Q: The target is cytochrome c from Cystobacterineae: MTTRWSLLFPLLLCAPAAAFADDTAALWDKSCKGCHGADGRAQTRMGKKESIPDMSRASWQKAESDAELRGVIANGSSDNPKMKAYKDKLTPEQIDALVGYIRTFKAK

The starting minibinder is: SDLDEIDAIVREAARRVRENPDKANDIFIEALIKIMNILDEDEELMAATYELFRRDFGDSEITDLARYYLLA

In silico complex, binder last:
């Protein structure tokens, strides 16, 4: 039970990091891609009908801070009620991971 | 199957709207988001999904919204 100091080695942290990354792509596919697209470009039926922004644009990525993205995912958007709050369905760690995932959409 | 999963979502939405009509739009939006994640832009599945909304919501505002989002 008691951990030691032999570089207890961060066994608990290393493995979860890899699983956490896999979970994030699955979370996106389950919860986000239907509106935002698999690539964040919102080339979807919902994206066109709701004028959802293209996340791959550098200007969008620069304009939207991490704190703003966390807030919208956690609490929803006051500008578009179809962007629902996820704080009751996702942990703060999962929401942070989704913010990082969104950053990977920047024009490649 | 994806259609079976969508059918369950639409049926549950219909049940919730009957129990809480004042929440109908919120319930529809929740269902629509789940369904859009399953549909993956499959036009046949979108049309089948619209028919499920027609089945369960009849000639209603909810069915009109479903038509707007699911049909071209």
């Amino acid at each position: 039970m008691t951990t030691r100091w032999s570089l207890l080695f961060p066994l608990l942290l290393c493995a979860p990091a890899a699983a956490f990354a896999d979970d994030t792509a699955a979370l996106w596919d389950k919860s986000c891609k239907g509106c935002h697209g698999a690539d964040g470009r919102a080339q979807t039926r919902m994206g066109k009908k709701e004028s959802i922004p293209d996340m791959s644009r550098a200007s969008w990525q620069k304009a939207e801070s991490d704190a703003e993205l966390r807030g919208v995912i956690a609490n929803g958007s006051s500008d578009n009620p179809k962007m629902k709050a996820y704080k009751d369905k996702l942990t703060p760690e999962q929401i942070d991971a989704l913010v990082g995932y969104i950053r990977t959409f920047k024009a490649k | 199957s994806d259609l079976d999963e969508i059918d369950a979502i639409v049926r549950e939405a219909a049940r919730r709207v009957r129990e809480n009509p004042d929440k109908a739009n919120d319930i529809f939006i929740e269902a629509l988001i789940k369904i859009m994640n399953i549909l993956d832009e499959d036009e046949e599945l979108m049309a089948a999904t619209y028919e499920l909304f027609r089945r369960d919501f009849g000639d209603s505002e909810i069915t009109d919204l479903a038509r707007y989002y699911l049909l071209a």

A: All structures and binding changes here are computed predictions, not experimental observations.

Q: True or false: the Y69L, L70D variant is predicted to bind about as well as the starting design.

A: False; it is predicted to bind far worse. In the binder's fourth helix, Y69 lies against target M46, K49, E50 and K82, hydrogen-bonding to E50 and K82, while L70's backbone bonds to target R45. Leucine cannot make tyrosine's side-chain hydrogen bonds, which may matter, but the variant has no reliable pose to inspect. The start remains the incumbent.

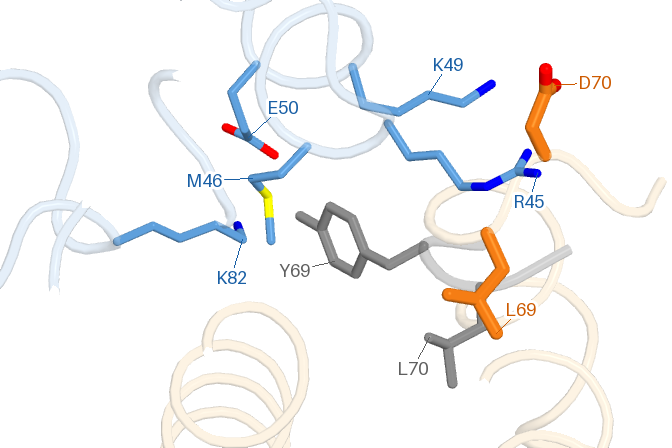
Y69L and L70D near target R45, M46, K49, E50 and K82, with old side chains gray, new ones orange and target residues blue. Only one of the repeated predictions is pictured each time, with dashes for its possible hydrogen bonds; the description keeps to bonds found in a majority of the models.

Q: Verdict on E41Y, Y69E and L70Q together?

A: Strongly detrimental in the prediction, with no settled binding position. The binder's loop residue E41 normally touches target T44 and hydrogen-bonds to the backbone of R45. Tyrosine may fit poorly there, and glutamate at 69 could be repelled by target E50.

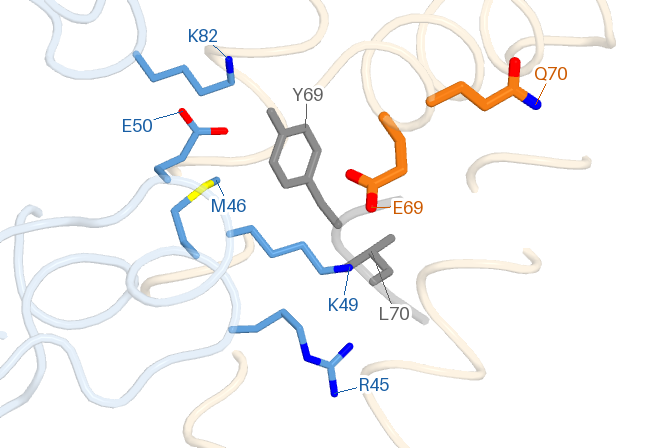
Y69E and L70Q, overlaid on the earlier pose, beside target R45, M46, K49, E50 and K82.

Q: If I introduce E41A and Y69H, does predicted binding go down?

A: Yes, it drops steeply, and the placement is uncertain. Alanine removes the binder's carboxylate at 41, and histidine, though aromatic and polar, has less reach than tyrosine. Either could be responsible.

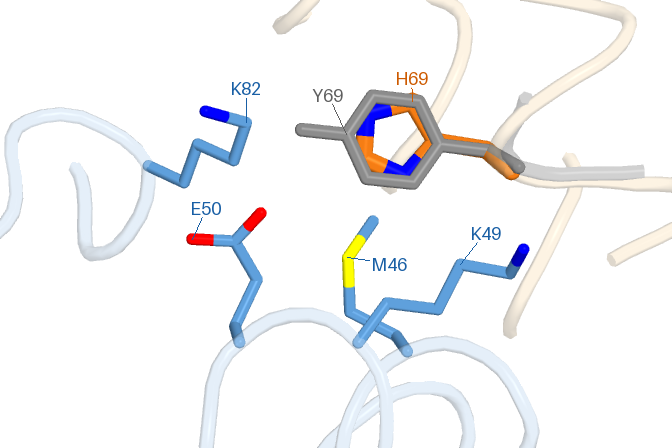
Y69H, overlaid on the earlier pose, near target M46, K49, E50 and K82.

Q: Is the pair E30W, D56E deleterious to binding?

A: No, it is predicted to be advantageous, and this variant becomes the incumbent. E30, in the binder's second helix, has no lasting contact, whereas W30 rests against target K84, Y86 and K89. A broad ring suits both a tyrosine neighbor and the hydrocarbon stems of lysines. Binder Y69 also gains a backbone hydrogen bond to target R45. Position 56 stays out of contact, so tryptophan is the likelier contributor, though it is not tested alone.

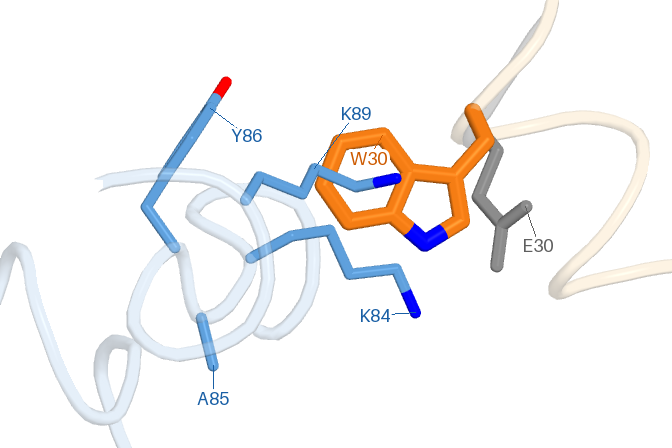
E30W with target K84, A85, Y86 and K89.

Q: N37Q: good idea or bad idea for binding?

A: Bad idea; modelled binding falls sharply. N37, in the binder's second helix, hydrogen-bonds to the backbone of target K30, S31, K33 and G34. Glutamine offers the same amide on a longer arm, yet no dependable complex emerges. Backbone partners cannot easily move aside, so exact length probably matters.

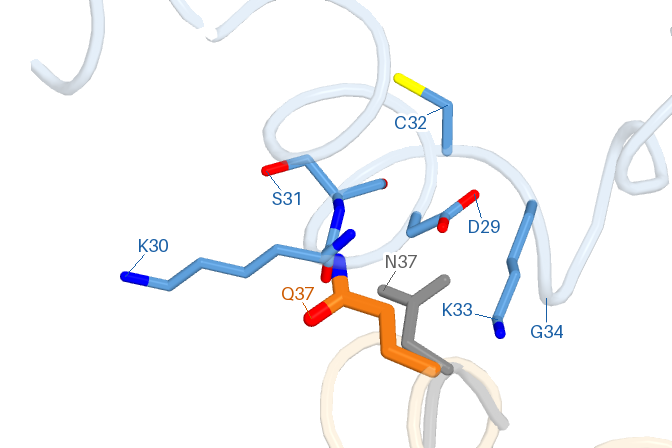
N37Q, overlaid on the earlier pose, beside target residues D29 through G34.

Q: If the K34E variant were made, would it lose grip on the target?

A: Yes, its grip is expected to loosen. The binder's K34 has no regular partner, while E34 forms salt bridges with target K84 and K89, and binder I33 settles against K82. However, target K84 loses its salt bridge with binder D26 and its packing with I29 and W30. The new pairing seems to cost more than it provides, and the incumbent stays.

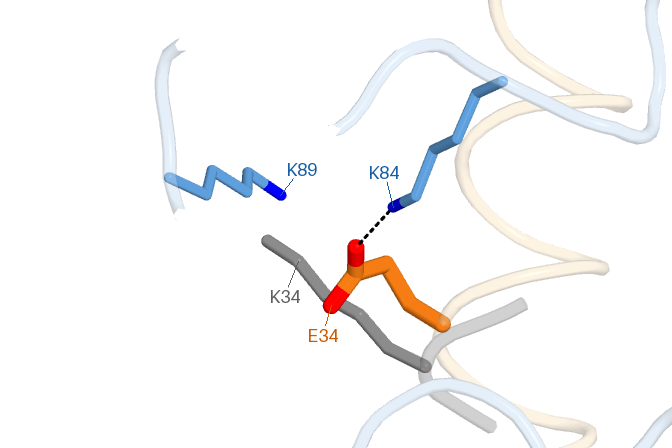
K34E with target K84 and K89.

Q: True or false: the I29F, L45Q, T49S variant and the incumbent have about equal predicted affinity.

A: False; the variant is predicted to bind better and takes over. Binder I29 touches target K82 and K84, while F29 rests on K82 alone, and binder Y69 loses its hydrogen bond to K82. Positions 45 and 49, in the binder's third helix, have no stable contacts before or after. A flat ring may suit the lysine, but the contacts do not clearly explain the gain or assign it to one mutation.

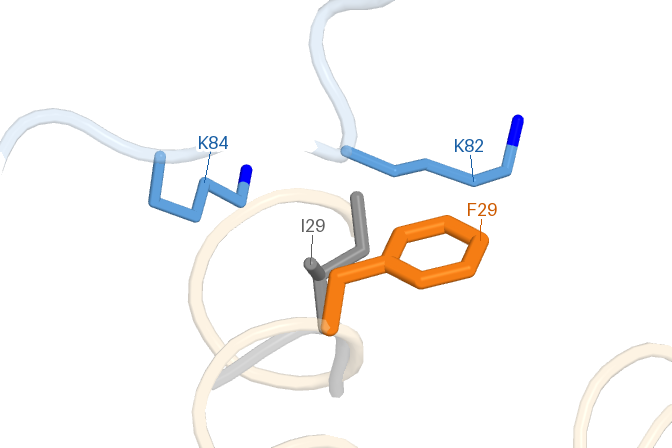
I29F with target K82 and K84.

Q: What is the verdict on L32N, D40V and L71M?

A: Highly detrimental to computed binding, leaving no trustworthy pose. Binder L32 makes a hydrophobic contact with target M46, which polar asparagine would serve poorly. D40 only grazes target K33, and L71 brushes R45 and K49. That makes L32N a reasonable suspect, but an unproven one.

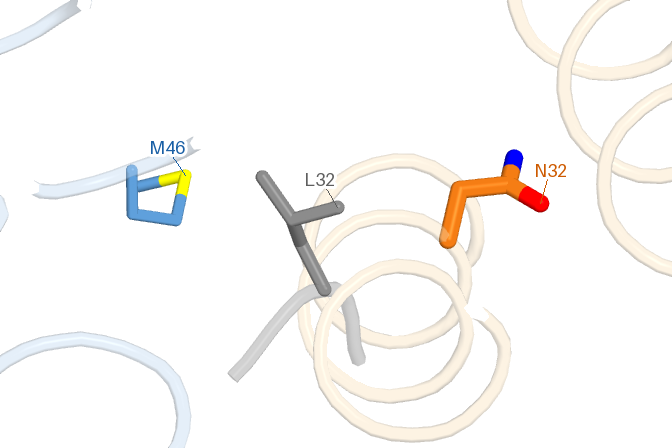
L32N, overlaid on the earlier pose, next to target M46.

Q: If I introduce F29Y, N37M and E41K, does binding go down?

A: Yes, the predicted drop is large, and the binder finds no convincing position. Methionine cannot reproduce N37's hydrogen bonds to the target backbone, and lysine at 41 brings positive charge toward target R45. Any effect of the added hydroxyl at 29, near target K82, is hidden among these changes.

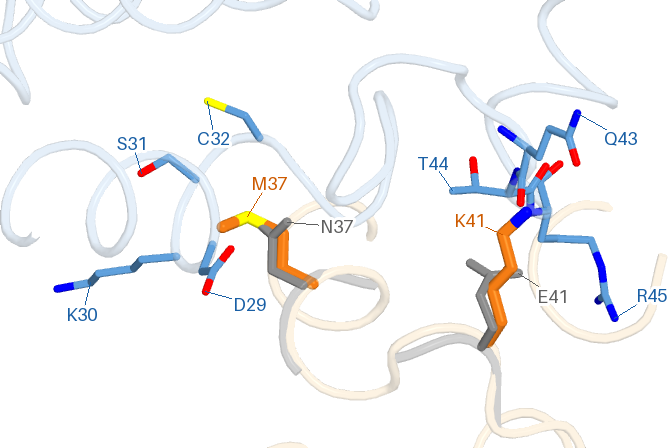
N37M and E41K, overlaid on the earlier pose, near target D29 to C32 and Q43 to R45.

Q: Is K34E deleterious on the present incumbent?

A: No, here it is predicted to be advantageous, and it is carried forward. Neither residue at binder position 34 holds a target contact, so contacts do not explain the improvement. This time binder D26 and W30 keep their hold on target K84. Perhaps extra negative charge favors this lysine-rich surface as long as it leaves those pairings undisturbed.

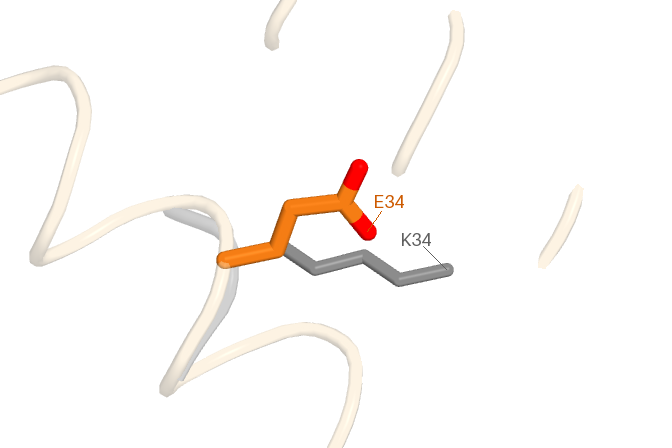
K34E, with no target residue close enough to be drawn.

Q: I33L, E41D and E43Q: good idea or bad idea?

A: Bad idea; predicted affinity falls a long way. Binder position 33 only skims the target around C35, K82 and K84 with either residue, and position 43 merely brushes R45. The shorter D41 keeps the hydrogen bond to target R45's backbone but no longer lies against T44, and binder M36 loses its contact with R45. Even conservative changes, taken together, appear to spoil the fit.

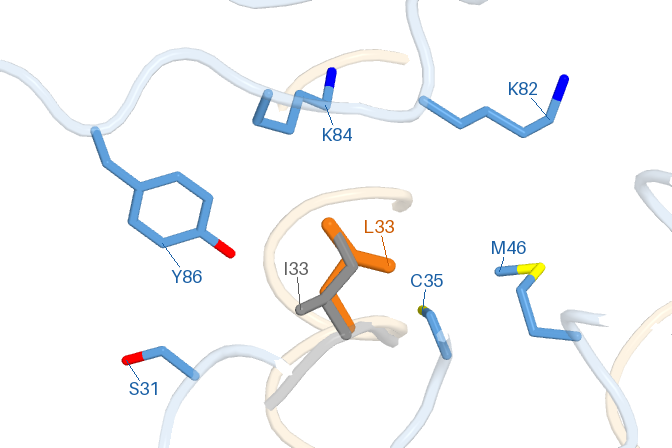
I33L among target S31, C35, M46, K82, K84 and Y86.

Q: Would a variant with N37R and Y68K lose its grip?

A: Yes, its modelled grip loosens drastically, with no credible pose. Arginine is probably too long for N37's place against the target backbone. In the binder's fourth helix, Y68 leans on target K49 and bonds to it through the backbone; lysine would replace that ring with a like charge.

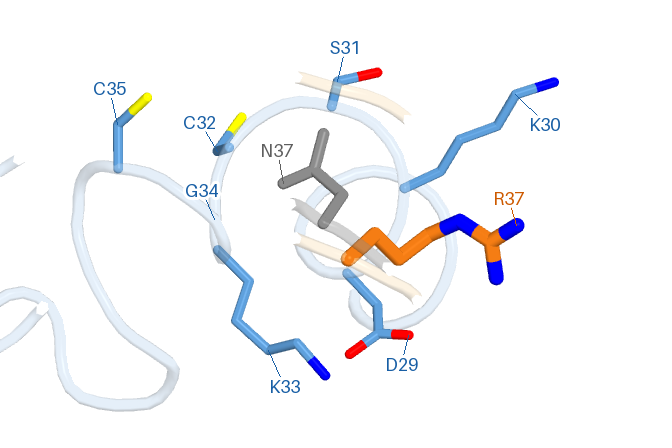
N37R, overlaid on the earlier pose, beside target residues D29 through C35.

Q: True or false: E41S leaves predicted binding about equal to the incumbent's.

A: False; the variant is predicted to bind worse. Binder S41 makes only glancing contact with target Q43, T44 and R45, giving up both the packing with T44 and the hydrogen bond to R45's backbone. This single mutation shows that E41 contributes, probably through its reach and its carboxylate.

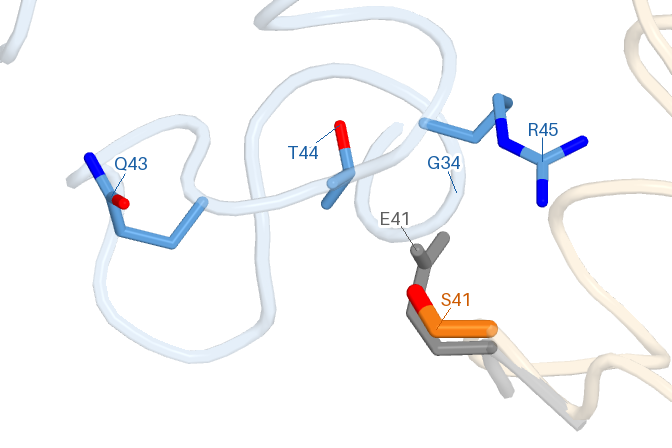
E41S with target G34, Q43, T44 and R45.

Q: Verdict on F29L?

A: Detrimental, by the prediction. Binder L29 touches target K82 and K84, as the original isoleucine does, yet F29 fares better with K82 alone. This suggests that the aromatic face is worth more than an additional neighbor, and it supports a role for I29F in the earlier gain.

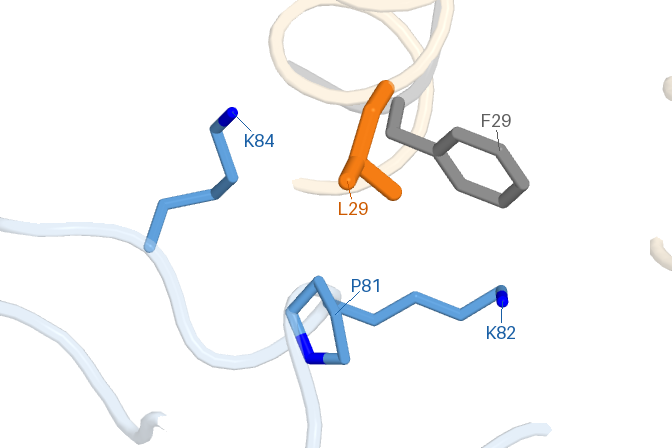
F29L with target P81, K82 and K84.

Q: If I introduce F29Y, N37D and L70K, does binding go down?

A: Yes, computed binding plunges, and the pose is unresolved. Aspartate matches the size of the binder's N37 but cannot donate hydrogen bonds to backbone carbonyls. Lysine at 70 adds positive charge near target R45. F29Y again comes with other mutations, so its own effect is unknown.

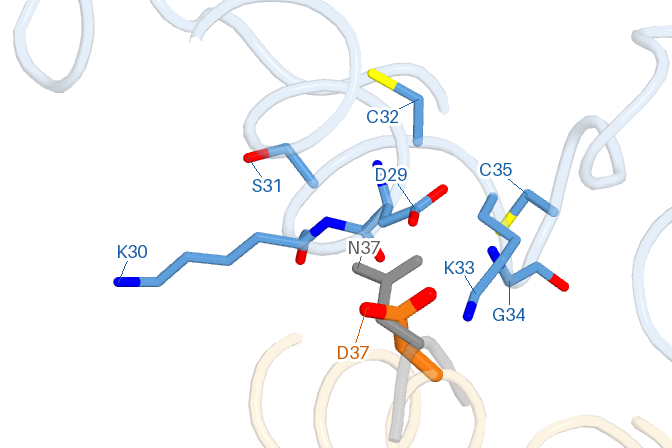
N37D, overlaid on the earlier pose, beside target residues D29 through C35.

Q: Is the combination W30R, D40Y deleterious?

A: Yes, it is predicted to be deleterious. Binder W30 spans target K84, A85, Y86 and K89; R30 keeps only the packing with K84 and puts its charge close to both lysines. Y40 improves on aspartate's faint contact, lying against target K33, G37 and A38 and hydrogen-bonding to A38's backbone. Meanwhile, the binder's M46 loses contact with target R45, and Y69 loses its packing with E50. The losses apparently outweigh whatever Y40 adds.

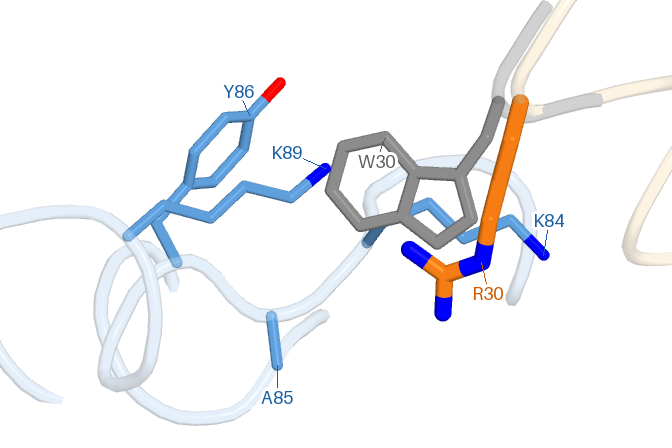
W30R with target K84, A85, Y86 and K89.

Q: D40N with E41R: good idea or bad idea?

A: Bad idea; expected affinity drops severely, and no well-defined complex remains. The binder's loop goes from acidic to positive at these positions, facing target K33 and R45. Repulsion is plausible, on top of losing E41's hydrogen bond to the target backbone.

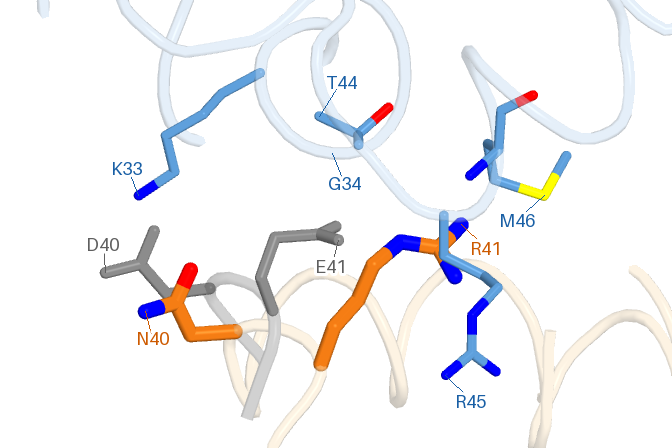
E41R and D40N, overlaid on the earlier pose, near target K33, G34, T44, R45 and M46.

Q: Would the Y69R, A72V variant lose grip on the target?

A: Yes, its predicted grip is much looser. Binder R69 touches target M46 and K82 and forms a salt bridge with E50, but it sits near K82's like charge and gives up tyrosine's contact with K49. The backbone bonds from binder positions 69 and 70 to target R45 vanish, as does M36's packing there. Terminal V72 gains backbone bonds to target R45 and K49, and F29 gains contact with target M46 and K84, seemingly without making up the difference.

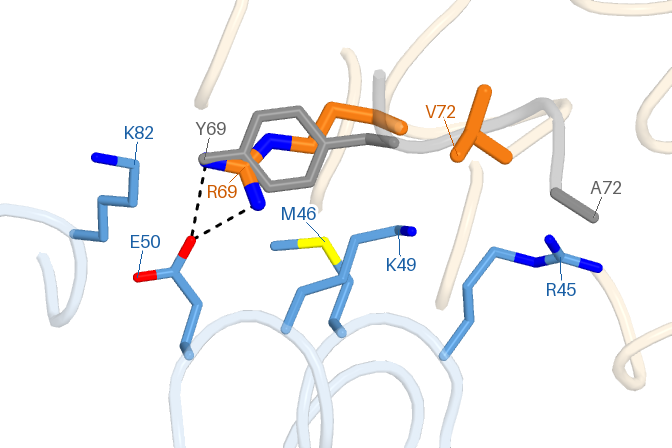
Y69R and A72V with target R45, M46, K49, E50 and K82.

Q: True or false: the W30E, Q45I, A72N variant and the incumbent are predicted to bind about equally.

A: False; the variant is predicted to bind far worse. Returning binder position 30 to glutamate abandons the patch from target K84 to K89, despite the complementary charge. Binder D26 loses its salt bridge to K84, and M36 and Y69 lose contacts with target R45. Position 45 of the binder stays out of contact and 72 remains marginal, so the missing tryptophan is the likeliest cause.

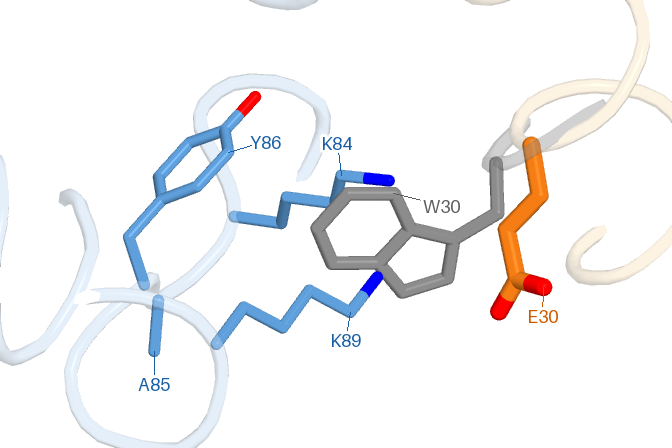
W30E with target K84, A85, Y86 and K89.

Q: Which design is best overall?

A: The one carrying I29F, E30W, K34E, L45Q, T49S and D56E. It has a confidently modelled interface and is predicted to bind far better than the start. Its sequence is: SDLDEIDAIVREAARRVRENPDKANDIFFWALIEIMNILDEDEEQMAASYELFRREFGDSEITDLARYYLLA

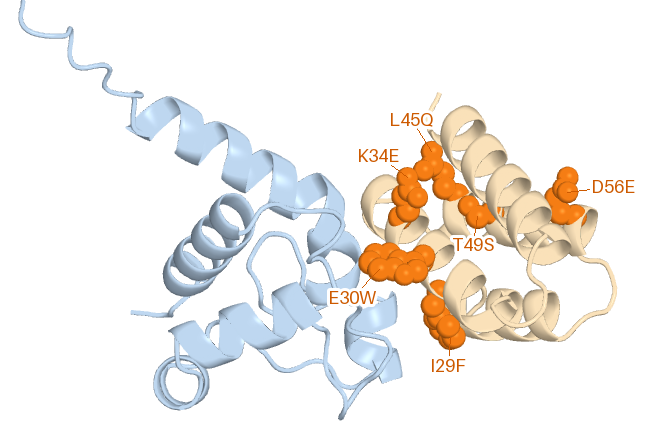
The final complex, with the target pale blue, the binder pale orange and side chains that differ from the start as orange spheres.

Q: What does this target want from a binder?

A: The predictions favor aromatic rings against its lysines: binder F29 on target K82, W30 across K84 to K89, Y68 on K49, and Y69 among M46, K49 and E50. They favor hydrophobic L32 and M36 against target M46, with the binder's own M46 against R45. The polar anchors are binder N37, a short amide fitted to the target backbone from K30 to G34, and E41, which reaches T44 and the backbone of R45. Binder D26 pairs with target K84, and the backbone at 69 and 70 holds R45.

The predictions argue against resizing N37, shortening E41 or putting leucine at 29. Variants that replace W30 or Y69, or add positive charge near the target's lysines and R45, also fare worse, though always with several mutations at once. Extra negative charge, as at binder position 34, seems favored only when it leaves existing contacts intact.